# Designing a minibinder for release factor glutamine methyltransferase

Target, bacterial release factor glutamine methyltransferase: MSARQVTTVGAGQGGRAESGAAPTRTSVLAQASDLLQRSGVPSPAHDAEALLLHALATSRSELWANRNASVSEEESARLGRLLEARSRRVPLQHLLGEISFLGAELDIEPGVFVPRPETEGLVAHVLQELGAELAESPARGSILDLGTGTGAIPIAMLLALPEGWTATAIDRCEKAIALAARNARRNGVQERLRLTRADFRDPSLAIDFSPADVLVSNLPYIPSSSIPSLMPEVRDHDPLEALDGGPDGLDAFRAAAVGLPAWLKPGGLLALEIGGDQADRCMELFGPHLAGARVESDLAGTPRVLIGRMRGSRR

Starting binder: KPKPPDEMGDDEYKKYLYKRKFMNFLFYSEMAIIRNKVKLNKGEITLKQYFIRSFKAIVKNFLKFLFS

Structure prediction before any mutation:
Amino acid sequence: MSARQVTTVGAGQGGRAESGAAPTRTSVLAQASDLLQRSGVPSPAHDAEALLLHALATSRSELWANRNASVSEEESARLGRLLEARSRRVPLQHLLGEISFLGAELDIEPGVFVPRPETEGLVAHVLQELGAELAESPARGSILDLGTGTGAIPIAMLLALPEGWTATAIDRCEKAIALAARNARRNGVQERLRLTRADFRDPSLAIDFSPADVLVSNLPYIPSSSIPSLMPEVRDHDPLEALDGGPDGLDAFRAAAVGLPAWLKPGGLLALEIGGDQADRCMELFGPHLAGARVESDLAGTPRVLIGRMRGSRR
Amino acid sequence: KPKPPDEMGDDEYKKYLYKRKFMNFLFYSEMAIIRNKVKLNKGEITLKQYFIRSFKAIVKNFLKFLFS
């Protein structure tokens, strides 16, 4: 299937769209949805609507209030290019160039891991677990995020937390650090977020910071042999180092478990995103360090978050 | 068998997105109440202002949920 077929159908050039009056938004949306469905996109109607909104530079409510309005040649050409790329399974998020993550507005770029909606639950569970102590005086604390990527986790946390809270976020990838810095500025939290290029798994890139009150992270946890069977959007477009957890998927978790006593205060909160069948294995690795350790499910019902308090609390 | 959001078809994903929006409304409303409580405890606002600001935040977030 060539890019010209996708462009022709989506752009309204040399096809059904040019056989009569300029195509309506409704007809373009239906054609886009059909194209994406044939290309194997799981949610073709959703993606078609998102791409049309992007090409029109408009809101969902304006789109549907004016669903019989025509789509211009310029808008059709832009949509056609987006549809061609999406039909090749380029991630929707790369084509839109941004996402919303718990109210944070994040720029998205190729080469940096795209945050997943299920990761929002990681942040939400941390804040729920902190609960009433967030209101106590002084209302301050420190966050550590390992492998920050776009900065999604620390930025979303800082937007929600009282002003006294700060975060340190690390990533080994310079592109990730630069993007996270841009996202911190976009969301107005740049003065509360320290970004450092570091690799907690590599002693030559050692981390130098005080122990944190909260350690939160979405570490790579996909077994190496499972990566070829991931969806094309993920397999082909996310950086391998953000996915690959080694032969059993636990390499990053083992490294984190080793460093944990130096990184998290006694009584501090640990929260980690885990794979759906990793609850028992991760409880074995982290449970000895923690009081009240448990696993919470995501909105789809899959085990997703290991959470607990670092032992040594003086209660 | 639950699917991750990236693998959901249109009907399933629409339902998931609605649930996600509602949970975000609850999340931001709770956090706004907490931030106002911090201000109350610092003496920056009165108890009456704490309740009024917190209620206004809940309503604002609910309207965002309805119209997002």

All structures and outcomes here are computed predictions, not laboratory measurements.

## 1. D6P/Y16F

How does D6P/Y16F compare with the starting binder, the initial reference?

Prediction: It binds much worse. Binder loop residue D6 forms a salt bridge with target R116 and touches M231, whereas proline holds no steady contact and may constrain the loop. In the binder's first helix, F16 preserves tyrosine's packing on target P117 and L299.

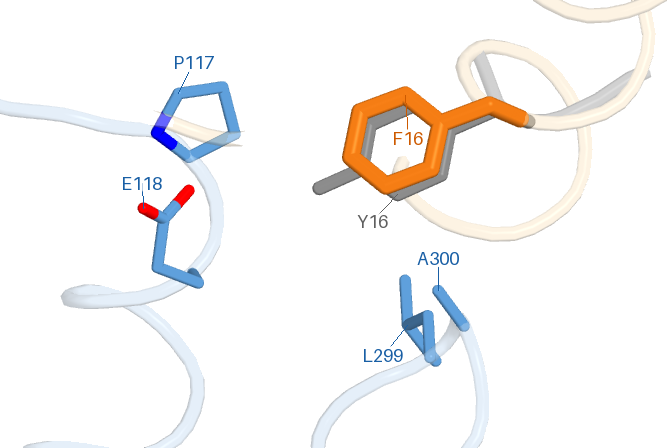
Y16F beside target P117 and L299, with the old side chain gray, the new one orange and target residues blue. Here and below, any dashes link polar atoms that lie close in one sampled model; the text counts only contacts that most of the models share.

## 2. Y16F/K37E

What happens when Y16F is paired with K37E?

Prediction: This mutant binds worse. F16 again keeps its packing, while E37 only grazes target A135, where lysine rested. Both Y16F mutants suffer, so the tyrosine hydroxyl may matter, though neither isolates it.

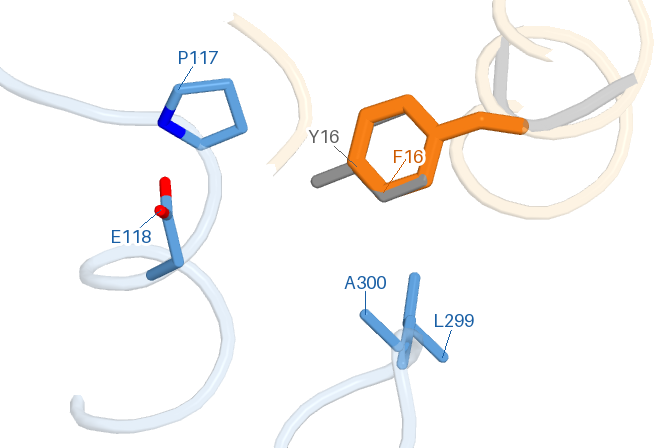
Y16F with target P117, E118 and L299.

## 3. G9M/K19F

What does G9M/K19F do?

Prediction: Binding is much worse, and no reliable pose emerges. In the reference, loop residue G9 skims target P42 and S43, and K19 hydrogen-bonds to the backbone of target L299. Phenylalanine's ring cannot make that bond, and methionine may crowd the loop.

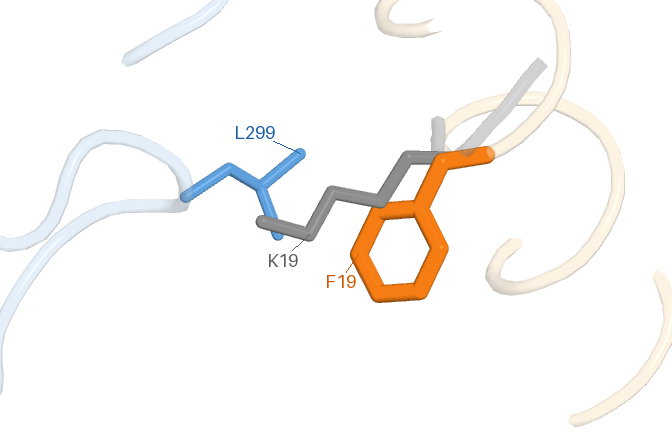
K19F near target L299.

## 4. P5L/F27I

How does P5L/F27I fare?

Prediction: It binds about as well as the reference, which stays. L5 loosens proline's hold on target P117 and E118. I27 keeps target L127 and adds Q128, but gives up the ring's contacts with L102, A124 and A160. New packing by binder M23 on target E120 and A124 may compensate.

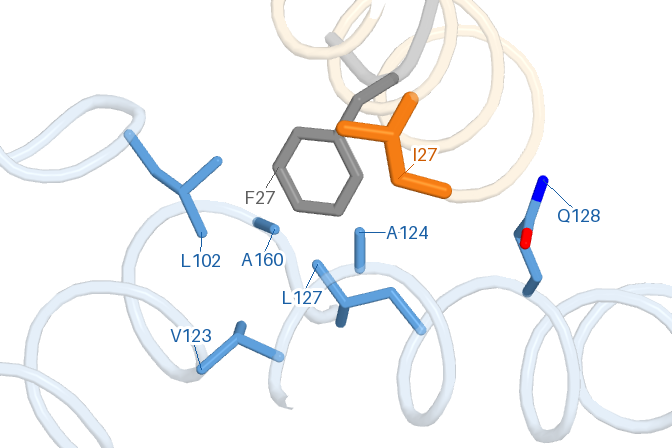
F27I among target L102, A124, L127, Q128 and A160.

## 5. E7Y/Y16E

What follows from E7Y/Y16E?

Prediction: The mutant binds much worse, with no dependable placement. In the reference, E7 rests on target M231, and Y16 on target P117 and L299. A charged glutamate probably suits that nonpolar pair poorly, although E7Y may contribute.

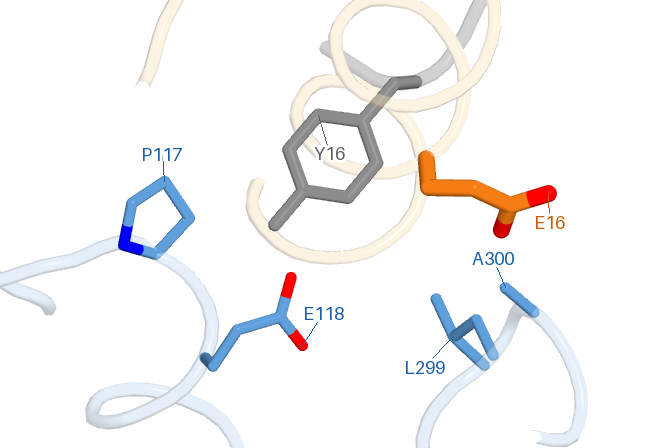
Y16E by target P117 and L299.

## 6. Y28I/R35E

How does the binder respond to Y28I/R35E?

Prediction: It binds far worse, and its pose becomes uncertain. Reference Y28 hydrogen-bonds to the backbone of target L102 and G103, and R35 to that of target A160. Neither new side chain can donate a hydrogen bond, a plausible cause.

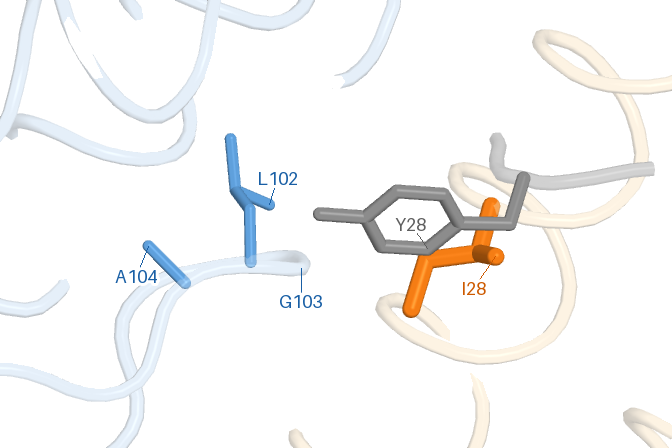
Y28I alongside target L102 and G103.

## 7. K3R/K37R

What comes of exchanging lysines for arginines in K3R/K37R?

Prediction: Much worse binding results. K3 only brushes target A300, but R3 lies against target R116, where like charges probably repel. R37 also loosens lysine's packing on target A135.

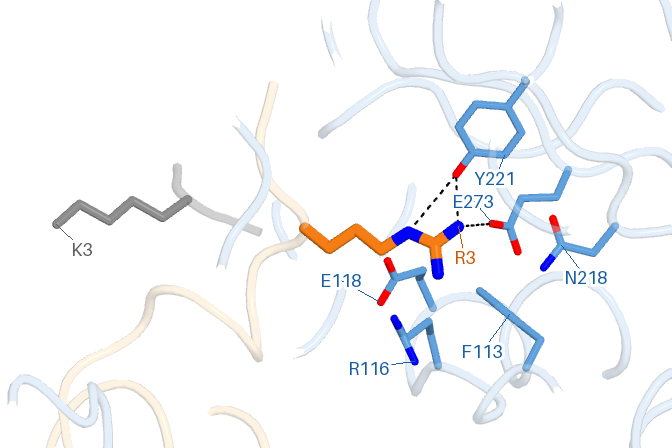
K3R near target R116 and E118, with the old binder overlaid on the new pose.

## 8. D10W/F27T

Where does D10W/F27T stand against the reference?

Prediction: It binds worse. D10 hydrogen-bonds to the backbone of target A45 and H46, while tryptophan merely packs there. The small, polar T27 keeps target A124 and L127 but misses L102 and A160. Either loss could be responsible.

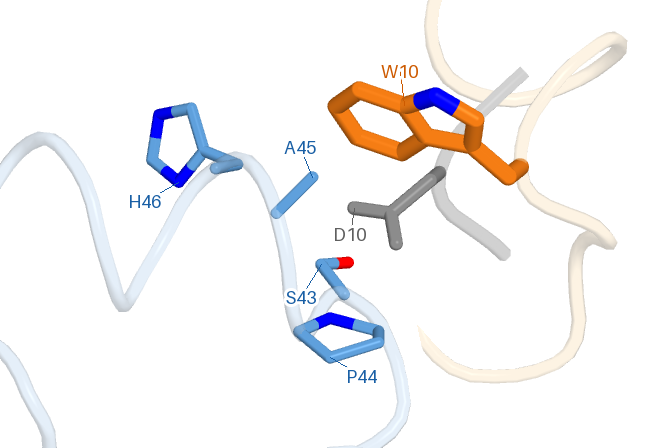
D10W at target S43, P44, A45 and H46.

## 9. E7N/R20G

What is the effect of E7N/R20G?

Prediction: Binding is far worse, without a trustworthy pose. Reference R20 forms a salt bridge with target E120 and a hydrogen bond to the backbone of S100. Glycine removes that side chain and may destabilize the helix. E7N also alters a contact, with target M231, so the cause remains unseparated.

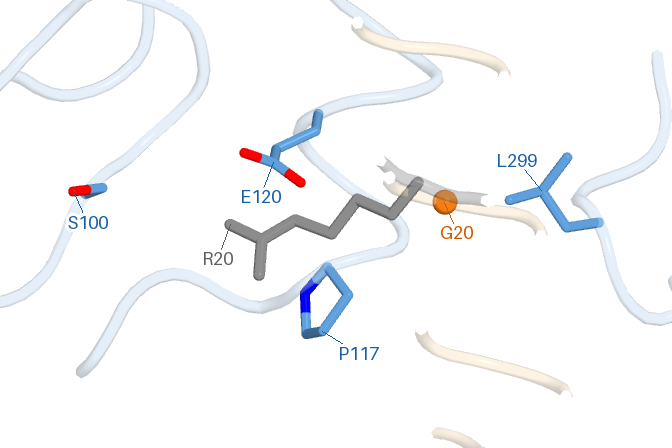
R20G with target S100, P117 and E120.

## 10. D10E/Y28P

How does D10E/Y28P perform?

Prediction: The mutant binds much worse and sits differently. E10 keeps aspartate's charge but none of its steady contacts around target A45 and H46. P28 meets target L299 instead of L102 and G103. Proline may distort the helix, so glutamate's extra length need not be the cause.

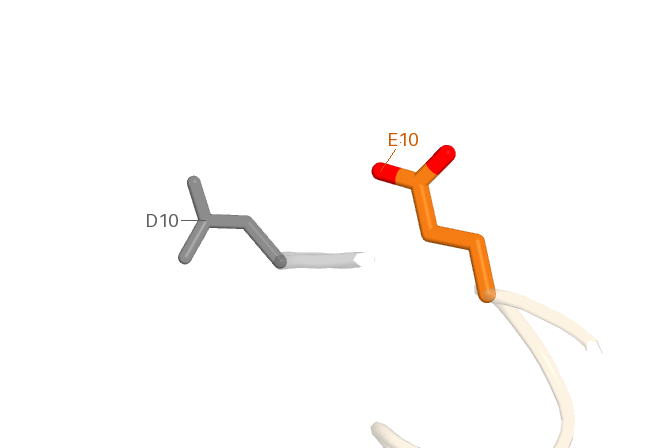
D10E with the old binder overlaid on the new pose and no target residue near enough to draw.

## 11. M23A/M31F

What does replacing methionines in M23A/M31F do?

Prediction: Binding is essentially unchanged, and the reference stays. A23 loses methionine's contact with target L299. F31 retains target L127 and A160 but not L134. Both mutations may be tolerated, or their effects may cancel.

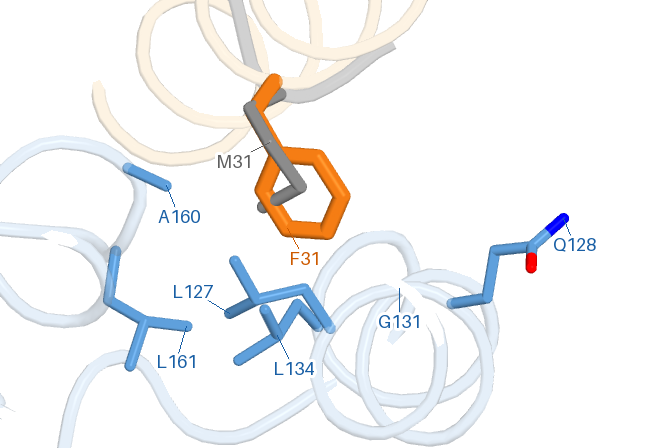
M31F amid target L127, L134 and A160.

## 12. N24D/Y28F

How does N24D/Y28F compare?

Prediction: It binds much worse. F28 still packs on target L102 but, lacking a hydroxyl, loses the backbone hydrogen bonds to L102 and G103. N24 lightly touches target L102 and E120, whereas D24 grazes only L102, perhaps repelled by the glutamate.

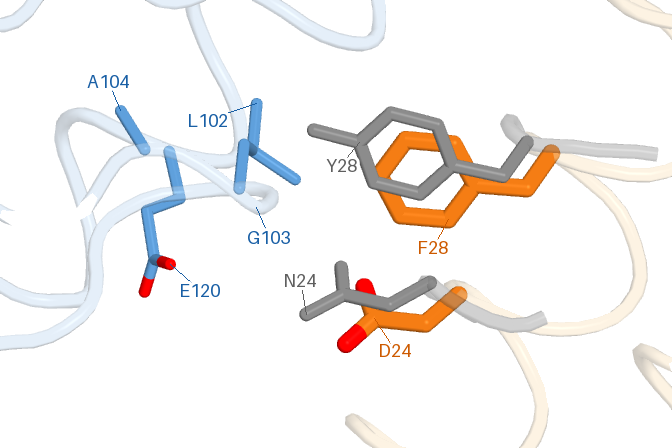
Y28F and N24D near target L102, G103 and E120.

## 13. K3F/M31V

What happens with K3F/M31V?

Prediction: This mutant binds about the same in a shifted pose, leaving the reference in place. F3 trades lysine's faint contact with target A300 for packing on E118. The shorter V31 keeps target A160 but loses L127 and L134. Binder I34 now reaches target L127, possibly compensating.

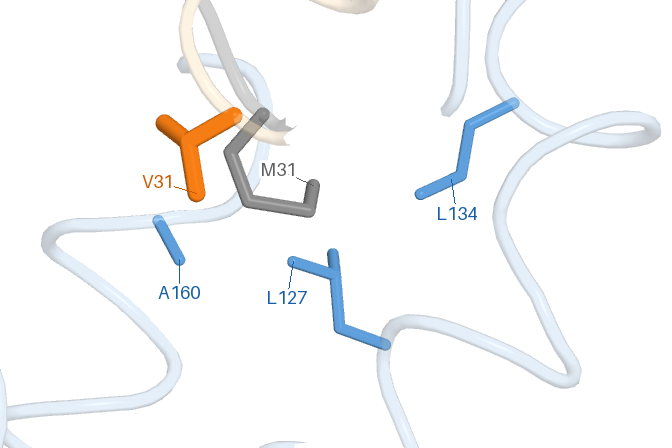
M31V beside target L127, L134 and A160.

## 14. N24H/E30K

What is the outcome of N24H/E30K?

Prediction: It binds better and becomes the reference, carrying both mutations forward. H24 packs on target L102 and E120, which asparagine only brushed, and hydrogen-bonds to E120. Its polar ring seems suited to this mixed surface. E30 has no steady contact and K30 merely grazes target Q128, so histidine is the likelier contributor, though it is not tested alone.

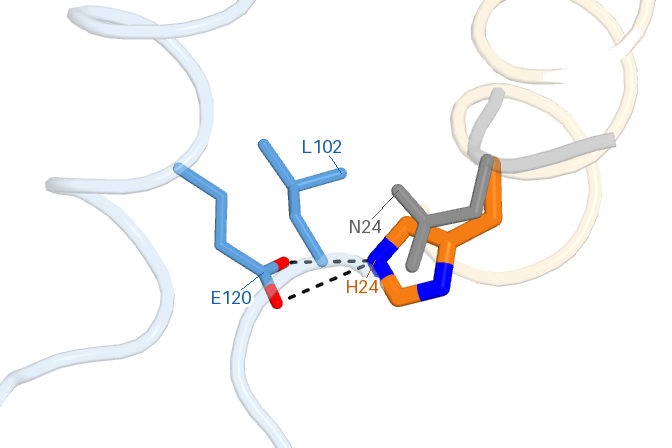
N24H with target L102 and E120.

## 15. F27L/M31F

How does F27L/M31F fare on the N24H/E30K reference?

Prediction: Binding is better, and both mutations are kept. L27 retains target A124 and L127 while releasing L102 and A160. F31 keeps methionine's contacts with target L127 and A160 and adds L161, as binder K30 settles against target G131. M31F brings no net gain alongside M23A, so the smaller leucine one helical turn away may help accommodate its ring.

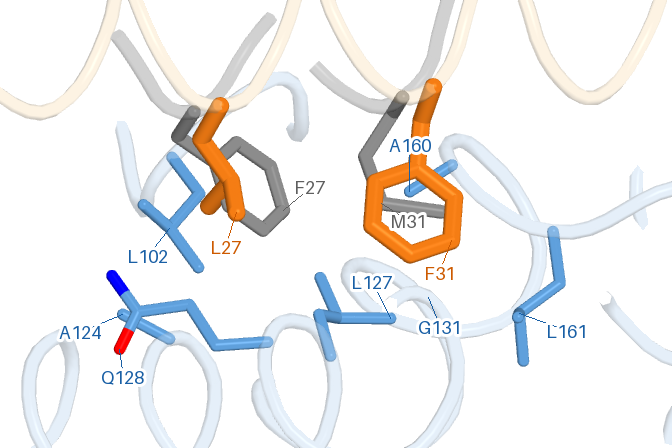
F27L and M31F among target A124, L127, A160 and L161.

## What the target wants

The best design, N24H/F27L/E30K/M31F, has a confidently modelled interface and is predicted to bind much better than the starting binder.

Final binder: KPKPPDEMGDDEYKKYLYKRKFMHFLLYSKFAIIRNKVKLNKGEITLKQYFIRSFKAIVKNFLKFLFS

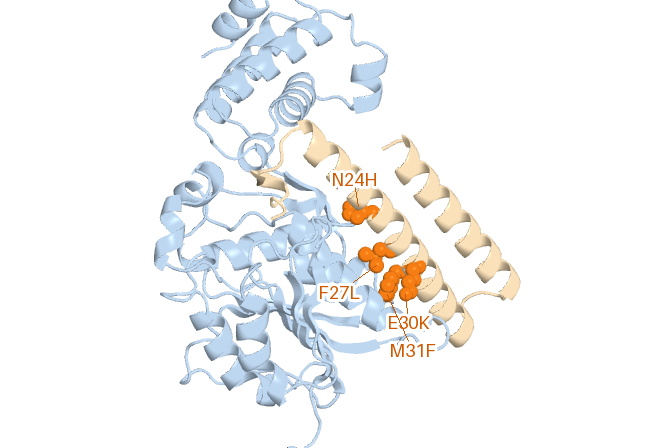
The final complex, with the target pale blue, the binder pale orange and the mutated side chains as orange spheres.

The predictions favor a binder whose first helix combines polar anchors with nonpolar packing, although paired mutations leave individual contributions uncertain. Binder D10 supplies a short carboxylate for the backbone of target A45 and H46. R20 and H24 offer a positive charge and a hydrogen-bonding ring to target E120. Y28 and R35 donate hydrogen bonds to the target backbone at L102/G103 and A160, respectively. In the preceding binder loop, D6 pairs with target R116.

For packing, the predictions favor binder Y16 against target P117 and L299, and nonpolar side chains at 27 and 31 against target A124, L127, A160 and L161. These last two positions tolerate some variation, with leucine and phenylalanine the best pair tried.

Mutants are predicted to bind worse when they replace D10, Y16, K19, R20, Y28 or R35. Even dropping a tyrosine hydroxyl looks risky, as do adding positive charge beside target R116 and placing proline or glycine within the binding helix.